# Mutating a minibinder against a Bacillaceae NUDIX hydrolase

The target is a NUDIX hydrolase from Bacillaceae.

Target sequence: MADYVKGLRKLVGNTPLLLPGSVVLIVNEDNELLLQHRTDGDWGLPGGNTEVGERLEETARREVKEETGLDIGELDLLGVFSGKDYYLKLNNGDELYSVTAVYVTKEYKRTLKVDKEESIDVKFFKLNELPMNLSDGTRSFITPYIKQMGKYKS

Starting minibinder: NESYELLIKLFKQRSQGVQKLYEEVKKHPKNSPEYKKLKEKLKKKFPFFKNFFEDLKEDGLVTEEDIEFFKELKKFFKQ

Computed backbone of the complex, before any changes:
Amino acid sequence: MADYVKGLRKLVGNTPLLLPGSVVLIVNEDNELLLQHRTDGDWGLPGGNTEVGERLEETARREVKEETGLDIGELDLLGVFSGKDYYLKLNNGDELYSVTAVYVTKEYKRTLKVDKEESIDVKFFKLNELPMNLSDGTRSFITPYIKQMGKYKS
Amino acid sequence: NESYELLIKLFKQRSQGVQKLYEEVKKHPKNSPEYKKLKEKLKKKFPFFKNFFEDLKEDGLVTEEDIEFFKELKKFFKQ
Repeated sequence: MADYVKGLRKLVGNTPLLLPGSVVLIVNEDNELLLQHRTDGDWGLPGGNTEVGERLEETARREVKEETGLDIGELDLLGVFSGKDYYLKLNNGDELYSVTAVYVTKEYKRTLKVDKEESIDVKFFKLNELPMNLSDGTRSFITPYIKQMGKYKS
Repeated sequence: NESYELLIKLFKQRSQGVQKLYEEVKKHPKNSPEYKKLKEKLKKKFPFFKNFFEDLKEDGLVTEEDIEFFKELKKFFKQ
């Protein structure tokens, strides 16, 4: 069901859509964060839009597998991000508001495999060395994880 | 603590990027096509920057320089 949004656009045109999706903070044993270097030049979290009938966890697993090759294990919900700040107007005039479920996991299997059609690179970063060109949404998603870390380590 | 240091570093990184864009907007004549394009780009980033700034300010993690820049940026968008 790759083109649900495209089909919906034929019915509603450029009218703003609410598009649910999932992203995942995948954290390794060294507390490094997996980021995806997108073809637009920004680094972001693996994830994407929910397909019809999908649970948000299923979106997370499917998108991570597609984009990184990893099979992720237990998912913890960090939060849901929505509202007017998550507005996007695409170059073709299409408008959307994202509704993003943000998950955290430390459980993954297999070796990283970059889907070169989707991204330039996928790699782990130390939290004190995150890239300068991190997308704004991604910064918003990482902040509560860092705060949560402080609670458990302090 | 360690998480505060990470948050400060992440914020400084964001603030530097926003400052760069702000200065780039100001290099162009007011209402030129490039000014309008860059100002709109900056306007899209402002809510995220504002939220991050306010969150850190609540915890006392921003500098006086950060506060002054935020005030200047707020004033810029209220014109």

Every structure and binding effect described here is computed, not measured.

## Gln13Phe and Arg14Trp

In the binder's first helix, Gln13 hydrogen-bonds to the target's Arg139 and the backbone of Leu130 and Pro131, while Arg14 forms a salt bridge with the target's Asp136. Replacing both brings a predicted loss of binding. The rings rest against the target's Met132, Asp136 and Arg139, but probably cannot repay the lost polar bonds. The starting design remains the incumbent.

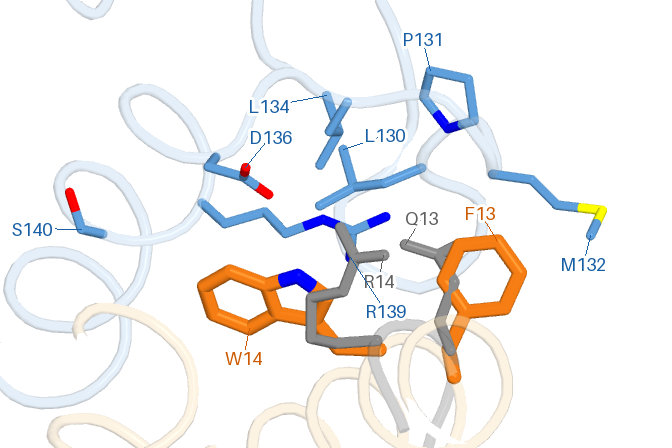
Gln13Phe and Arg14Trp near target Met132, Asp136 and Arg139, with old side chains gray, new ones orange and target residues blue. Here and below, any dashes link polar atoms that lie close in one sampled model; the discussion ignores those that don't recur across predictions.

## Leu7His and Arg14His

The binder's Leu7 lies against Thr143, Ile146 and Lys147 on a target helix, and Arg14 pairs with the target's Asp136. With histidine at both positions, predicted binding deteriorates. The variant cannot be placed reliably on the target, so no contacts explain the result.

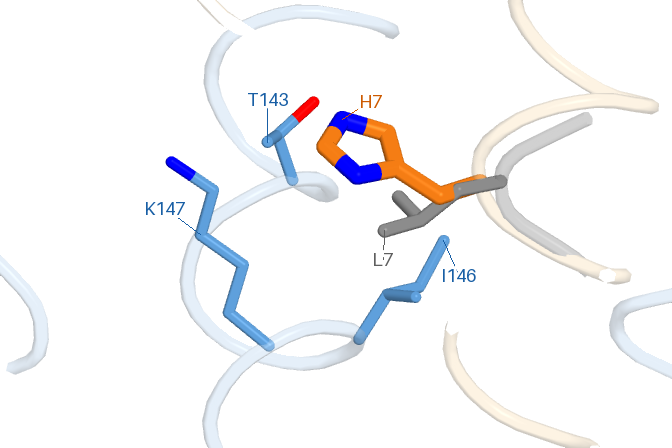
Leu7His beside target Thr143, Ile146 and Lys147.

## Lys44Arg and Phe52Met

In the binder's second helix, Lys44 has no lasting contact and Phe52 only grazes the target's Thr143. This variant is predicted to bind better and becomes the incumbent. Arg44 reaches the target's Tyr87, while Met52 stays marginal. The binder's Arg14 also trades its salt bridge for hydrogen bonds to the target's Ser140 and Asp136 backbone. Arginine's reach may help, though neither mutation is tested alone.

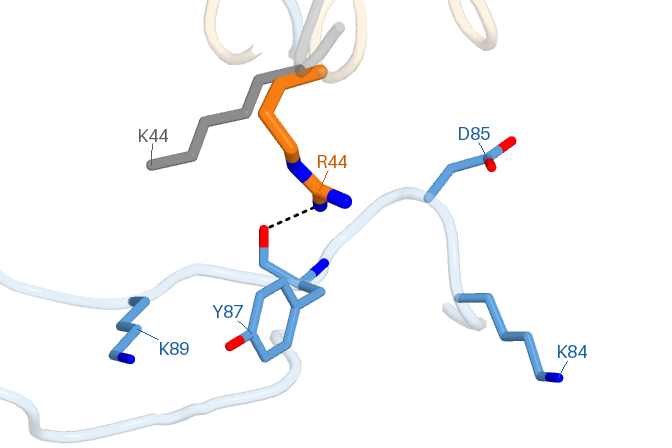
Lys44Arg near target Asp85, Tyr87 and Lys89.

## Ser3Phe and Phe48Ile

The binder's Ser3 brushes the target's Ile146 and Gly150, and Phe48 sits against its Tyr86 and Asp136. Next to the incumbent, this variant is expected to bind far worse. Phe3 gains contact, but Ile48 leaves the target's Tyr86 for Ser140. A shorter, branched side chain may be a poor substitute for a ring beside that tyrosine.

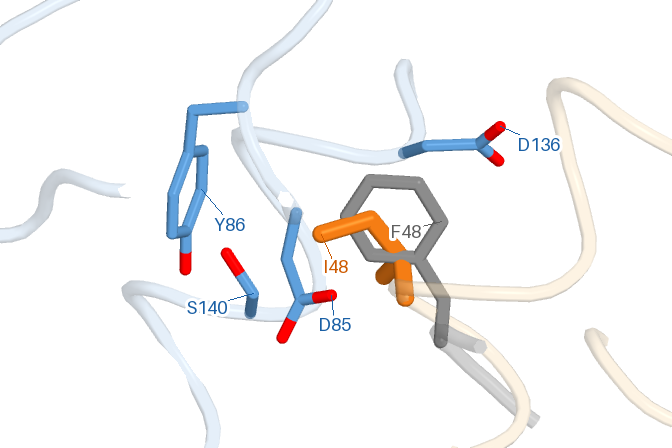
Phe48Ile among target Asp85, Tyr86, Asp136 and Ser140.

## Arg14Phe and Pro47Ile

The binder's Arg14 hydrogen-bonds to the target but sits close to the like-charged target Arg139. Pro47, in the second helix, touches the target's Asp85. The pair is a predicted winner and is carried forward.

Phe14 lies against Arg139 without repelling it, and Ile47 keeps the Asp85 contact. The binder's Arg44 now forms a salt bridge with the target's Asp136. Charge relief could contribute, as could removing a proline from a helix.

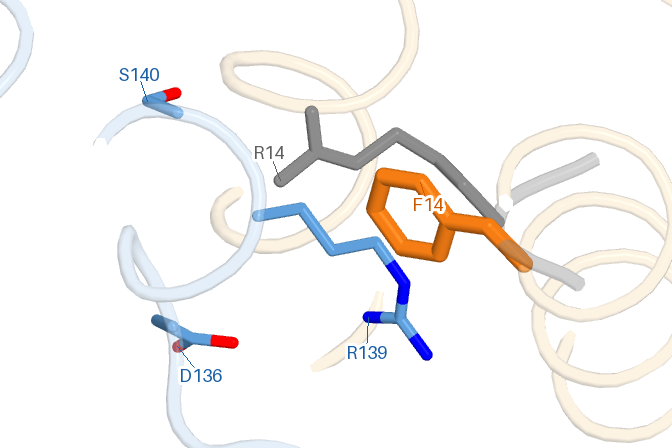
Arg14Phe beside target Asp136, Arg139 and Ser140.

## Phe14Tyr and Phe48Leu

The binder's Phe14 rests on the target's Arg139, and Phe48 meets its Tyr86, Asp136 and Gly137. Given these mutations, the binder is predicted to bind worse. Tyr14 adds contact with Asp136, but Leu48 turns from Tyr86 and Gly137 toward the target's Arg139 and Ser140. Losing the ring at 48 is again a plausible cost.

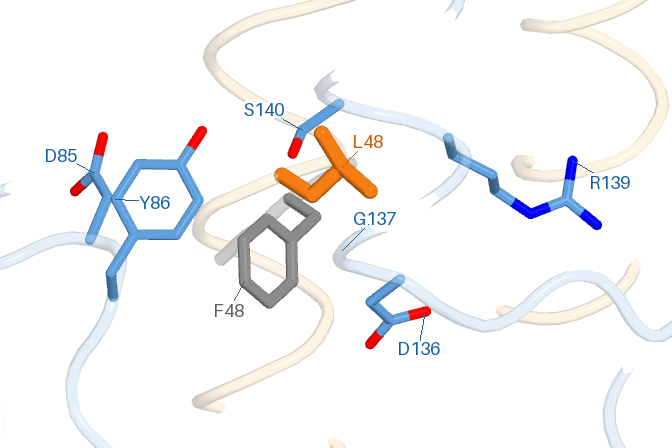
Phe48Leu near target Tyr86, Asp136, Gly137 and Ser140.

## Leu6Val and Asp55Asn

The binder's Leu6 nestles among the target's Leu127, Asn128 and Ile146, while Asp55 forms a salt bridge with its Lys147. The computed consequence is a large loss. Val6 keeps the same neighbors, Asn55 hydrogen-bonds to Lys147, and the binder shifts on the target. A shorter hydrophobic side chain may fill its niche less well, though the lost charge could also matter.

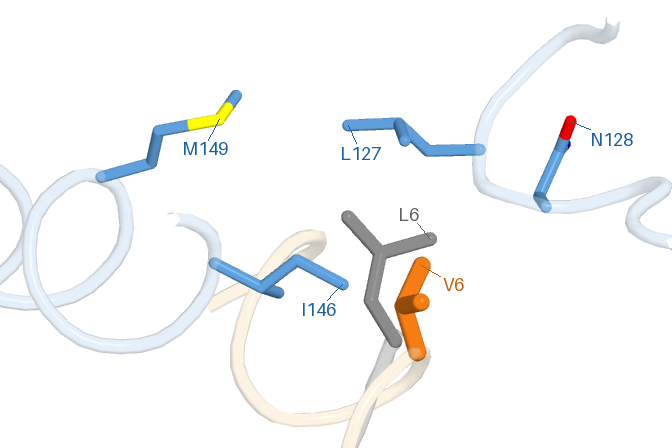
Leu6Val among target Leu127, Asn128 and Ile146.

## Arg44Glu and Asp59Trp

The binder's Arg44 bonds to the target's Asp136 and Tyr87 backbone, whereas Asp59 scarcely reaches its Lys147. Predicted binding deteriorates sharply. Trp59 leans on Lys147, but Glu44 finds no stable partner. Reversing a charge beside the acidic Asp136 probably turns attraction into repulsion.

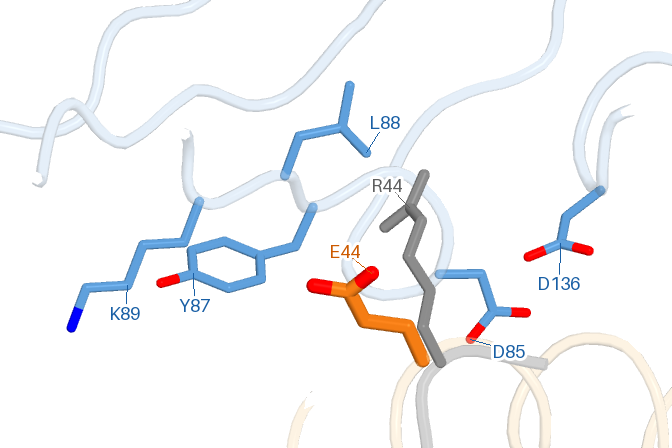
Arg44Glu near target Tyr87 and Asp136.

## Phe14Lys and Phe48Met

These mutations replace the binder rings resting on the target's Arg139 and on its Tyr86, Asp136 and Gly137. The modelled interaction is far weaker than the incumbent's. Lys14 gains a salt bridge to Asp136 but returns positive charge to the vicinity of Arg139. Met48 keeps Tyr86 and loses Gly137, and the binder's Arg44 lets go of the target's Tyr87. A new salt bridge does not guarantee a predicted gain.

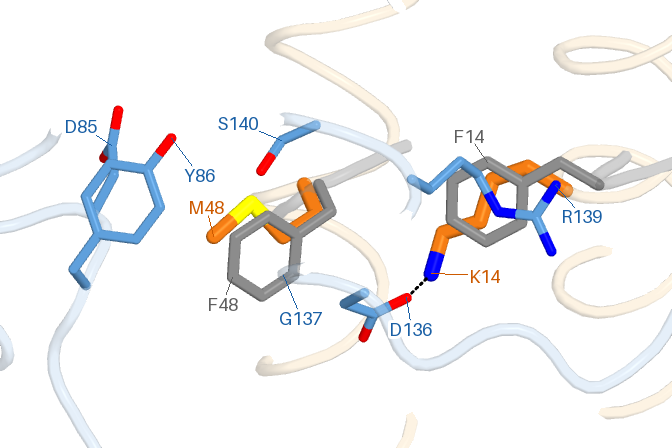
Phe14Lys and Phe48Met near target Tyr86, Asp136, Gly137 and Arg139.

## Ser3Asn and Arg44Pro

The binder's Ser3 hydrogen-bonds to the target backbone at Ile146 and Gly150, and Arg44 holds the target's Tyr87 and Asp136. This variant is predicted to bind much worse than the incumbent. Asn3 retains the Ile146 bond but not the one to Gly150, and Pro44 hardly reaches Asp136. Proline removes the charge and may also distort the second helix.

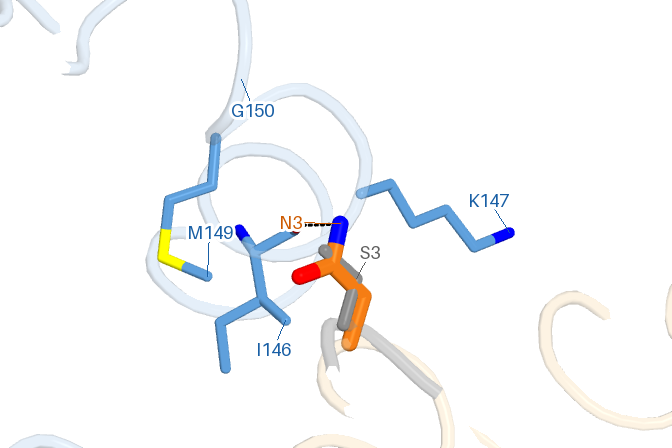
Ser3Asn beside target Ile146 and Gly150.

## Gly17Val and Phe77Leu

The binder's Gly17, in the first helix, only skims the target's Met132. Phe77, in the third, has no persistent target contact. The prediction makes this pair a winner, and it becomes the incumbent.

Val17 settles against Met132, and the binder's Gln13 gains hydrogen bonds to the target's Arg139 and Pro131 backbone. Giving an exposed methionine a hydrophobic partner is the likeliest explanation. Leu77 stays off the interface, though an indirect effect is possible.

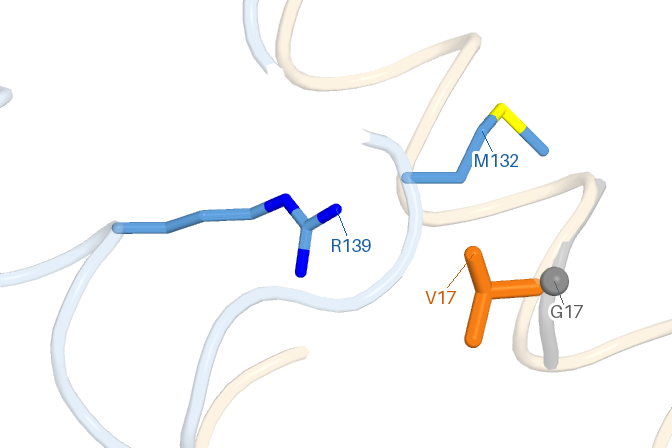
Gly17Val near target Met132 and Arg139.

## Ser3Tyr and Phe48Ile

The binder's Ser3 bonds to the target's Ile146 backbone, and Phe48 covers its Tyr86, Asp136 and Gly137. With these mutations, binding is expected to be far worse. Tyr3 spreads onto the target's Met149 and Gly150 but loses the hydrogen bond, while Ile48 retains only Asp136. The binder's Val17 also loses Met132, suggesting that the disturbance spreads.

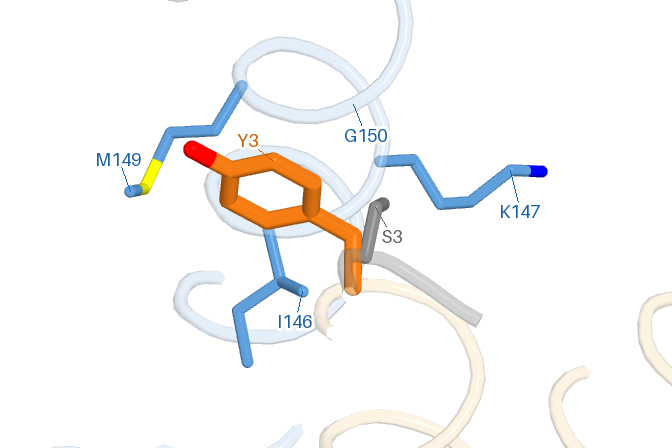
Ser3Tyr beside target Ile146, Met149 and Gly150.

## Gln13Trp and Lys45Gln

The binder's Gln13 bonds to the target's Leu130, Pro131 and Arg139, and Lys45 forms a salt bridge with its Asp136. The predicted result is a large loss. Trp13 keeps only the contact with the target's Met132, and Gln45 offers Asp136 a neutral hydrogen bond. As with phenylalanine, a ring at 13 seems unable to replace an amide that both donates and accepts hydrogen bonds.

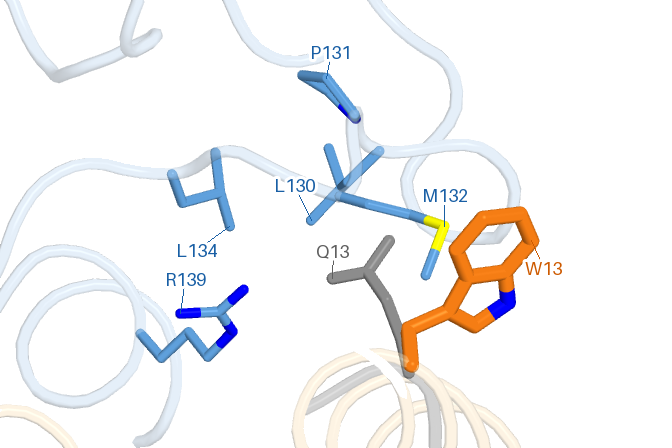
Gln13Trp near target Leu130, Pro131, Met132 and Arg139.

## Ser3Trp and Phe14Tyr

The binder's Ser3 is bonded to the target's Ile146, and Phe14 lies on its Arg139. Relative to the incumbent, computed binding declines. Trp3 covers more of the target helix but forfeits the backbone bond. Tyr14 hydrogen-bonds to the target's Asp136, while the binder's Arg44 loses its salt bridge there, so the hydroxyl may be displacing a better partner.

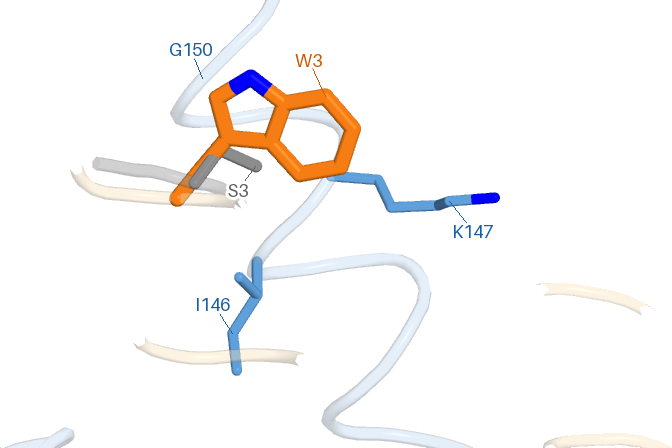
Ser3Trp against target Ile146, Lys147 and Gly150.

## Leu10Asp and Asp55Trp

The binder's Leu10, in the first helix, touches the target's Arg139, and Asp55 pairs with its Lys147. The modelled interaction is weaker. Asp10 bonds to the target's Arg139 and Thr143, while Trp55 rests on Lys147 without a salt bridge. Stripping water from a carboxylate at a former leucine site may cost more than the new bonds return.

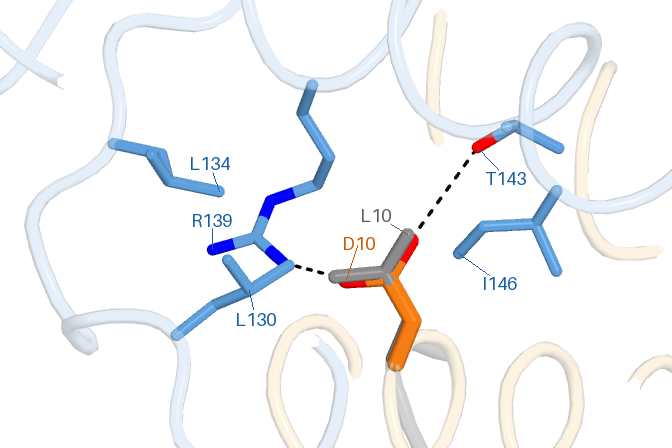
Leu10Asp near target Leu130, Arg139 and Thr143.

## Asn1Ser and Glu54Asp

Neither Asn1, at the binder's tip, nor Glu54, in its second helix, holds on to the target. The variant is predicted to bind about equally well, so the incumbent stays. Both new residues also remain free of the target, as one might expect for mild changes outside the interface.

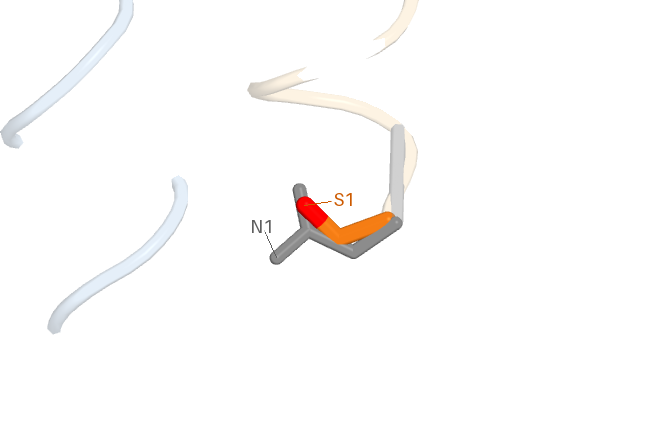
Asn1Ser, with no target residue close enough to be drawn.

## Phe14Leu and Arg44Lys

The binder's Phe14 contacts the target's Arg139, while Arg44 engages its Tyr87, Leu88 and Asp136. The pair is roughly neutral in the prediction and is not kept. Leu14 preserves the Arg139 contact, suggesting that this position needs no aromatic ring. Lys44 makes only glancing contacts, so arginine's particular bonds appear dispensable here, perhaps because the positive charge remains.

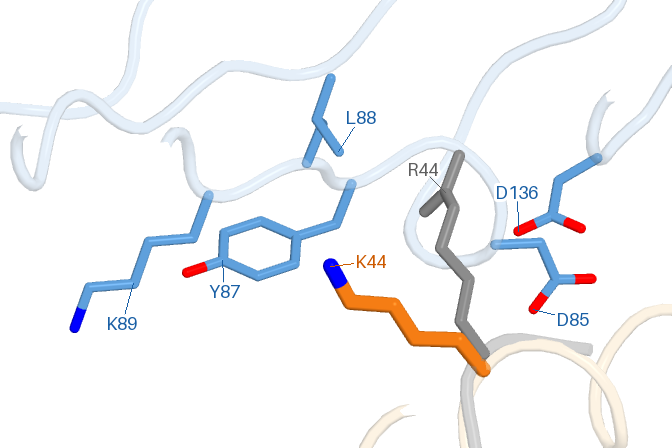
Arg44Lys near target Leu88, Lys89 and Asp136.

## Asn51Tyr and Asp55Ser

In the binder's second helix, Asn51 hydrogen-bonds to the target's Asp85 and Asp55 pairs with its Lys147. Given these mutations, the binder is expected to bind about the same, and the incumbent stands. The binder shifts, with Tyr51 against the target's Phe81, Ser140 and Thr143, and Ser55 hydrogen-bonded to Lys147. These contacts may offset the lost salt bridge and the contacts given up by the first helix.

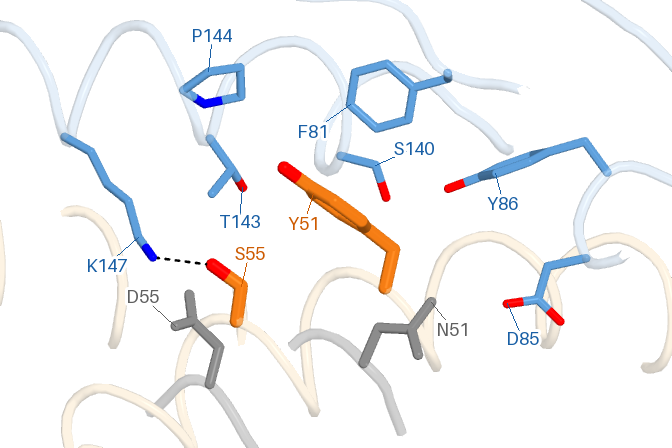
Asn51Tyr and Asp55Ser near target Phe81, Asp85, Thr143 and Lys147.

## Asn51Gln and Asp55Ile

The same binder residues change again, starting from their bonds to the target's Asp85 and Lys147. The computed consequence is a loss. Gln51 bonds to the target's Asp85 and Ser140, and Ile55 lies against its Thr143 and Lys147. Although the binder's Asp59 picks up a salt bridge to Lys147, that lysine may still prefer a polar partner at 55.

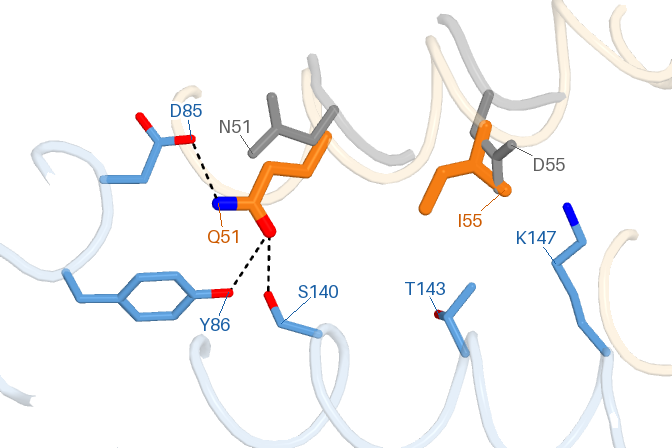
Asn51Gln and Asp55Ile near target Asp85, Ser140, Thr143 and Lys147.

## The final design

The best design carries Arg14Phe, Gly17Val, Lys44Arg, Pro47Ile, Phe52Met and Phe77Leu. It is predicted to bind far better than the start, with a confidently modelled interface.

Final sequence: NESYELLIKLFKQFSQVVQKLYEEVKKHPKNSPEYKKLKEKLKRKFIFFKNMFEDLKEDGLVTEEDIEFFKELKKFLKQ

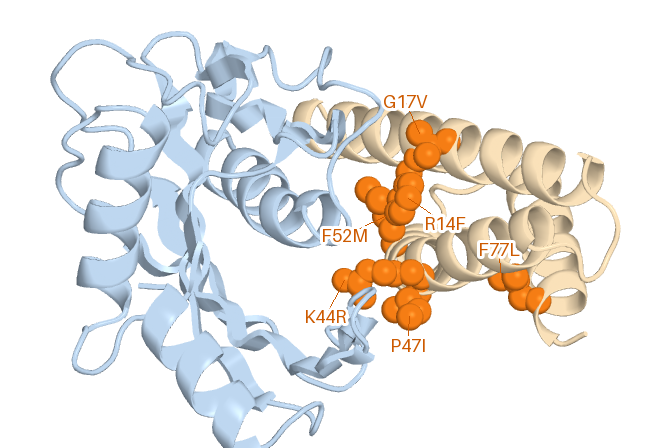
The final complex, with the target pale blue, the binder pale orange and side chains that differ from the start as orange spheres.

## What this target wants

Because the mutations come in pairs, preferences at single positions are inferences.

On the binder's first helix, the predictions favor a small serine at 3, bonded to the target's Ile146 backbone. They favor leucines at 6 and 7 around Ile146, and at 10 against the target's Arg139. Glutamine suits 13, where it bonds to the target's Leu130–Pro131 backbone and Arg139. Position 14 does best with phenylalanine or leucine against Arg139, and 17 with valine against the target's Met132.

On the second helix, they favor positive side chains at 44 and 45 near the target's Asp136, isoleucine at 47 beside its Asp85, and phenylalanine at 48 against its Tyr86, Asp136 and Gly137. Asn51 and Asp55 serve the target's Asp85 and Lys147, although tyrosine and serine together do about as well.

The predictions argue against larger residues at 3, rings at 13, tyrosine or positive charge at 14, glutamate or proline at 44, and aliphatic replacements at 48. Extra contact that costs an existing hydrogen bond or salt bridge seldom pays in these models.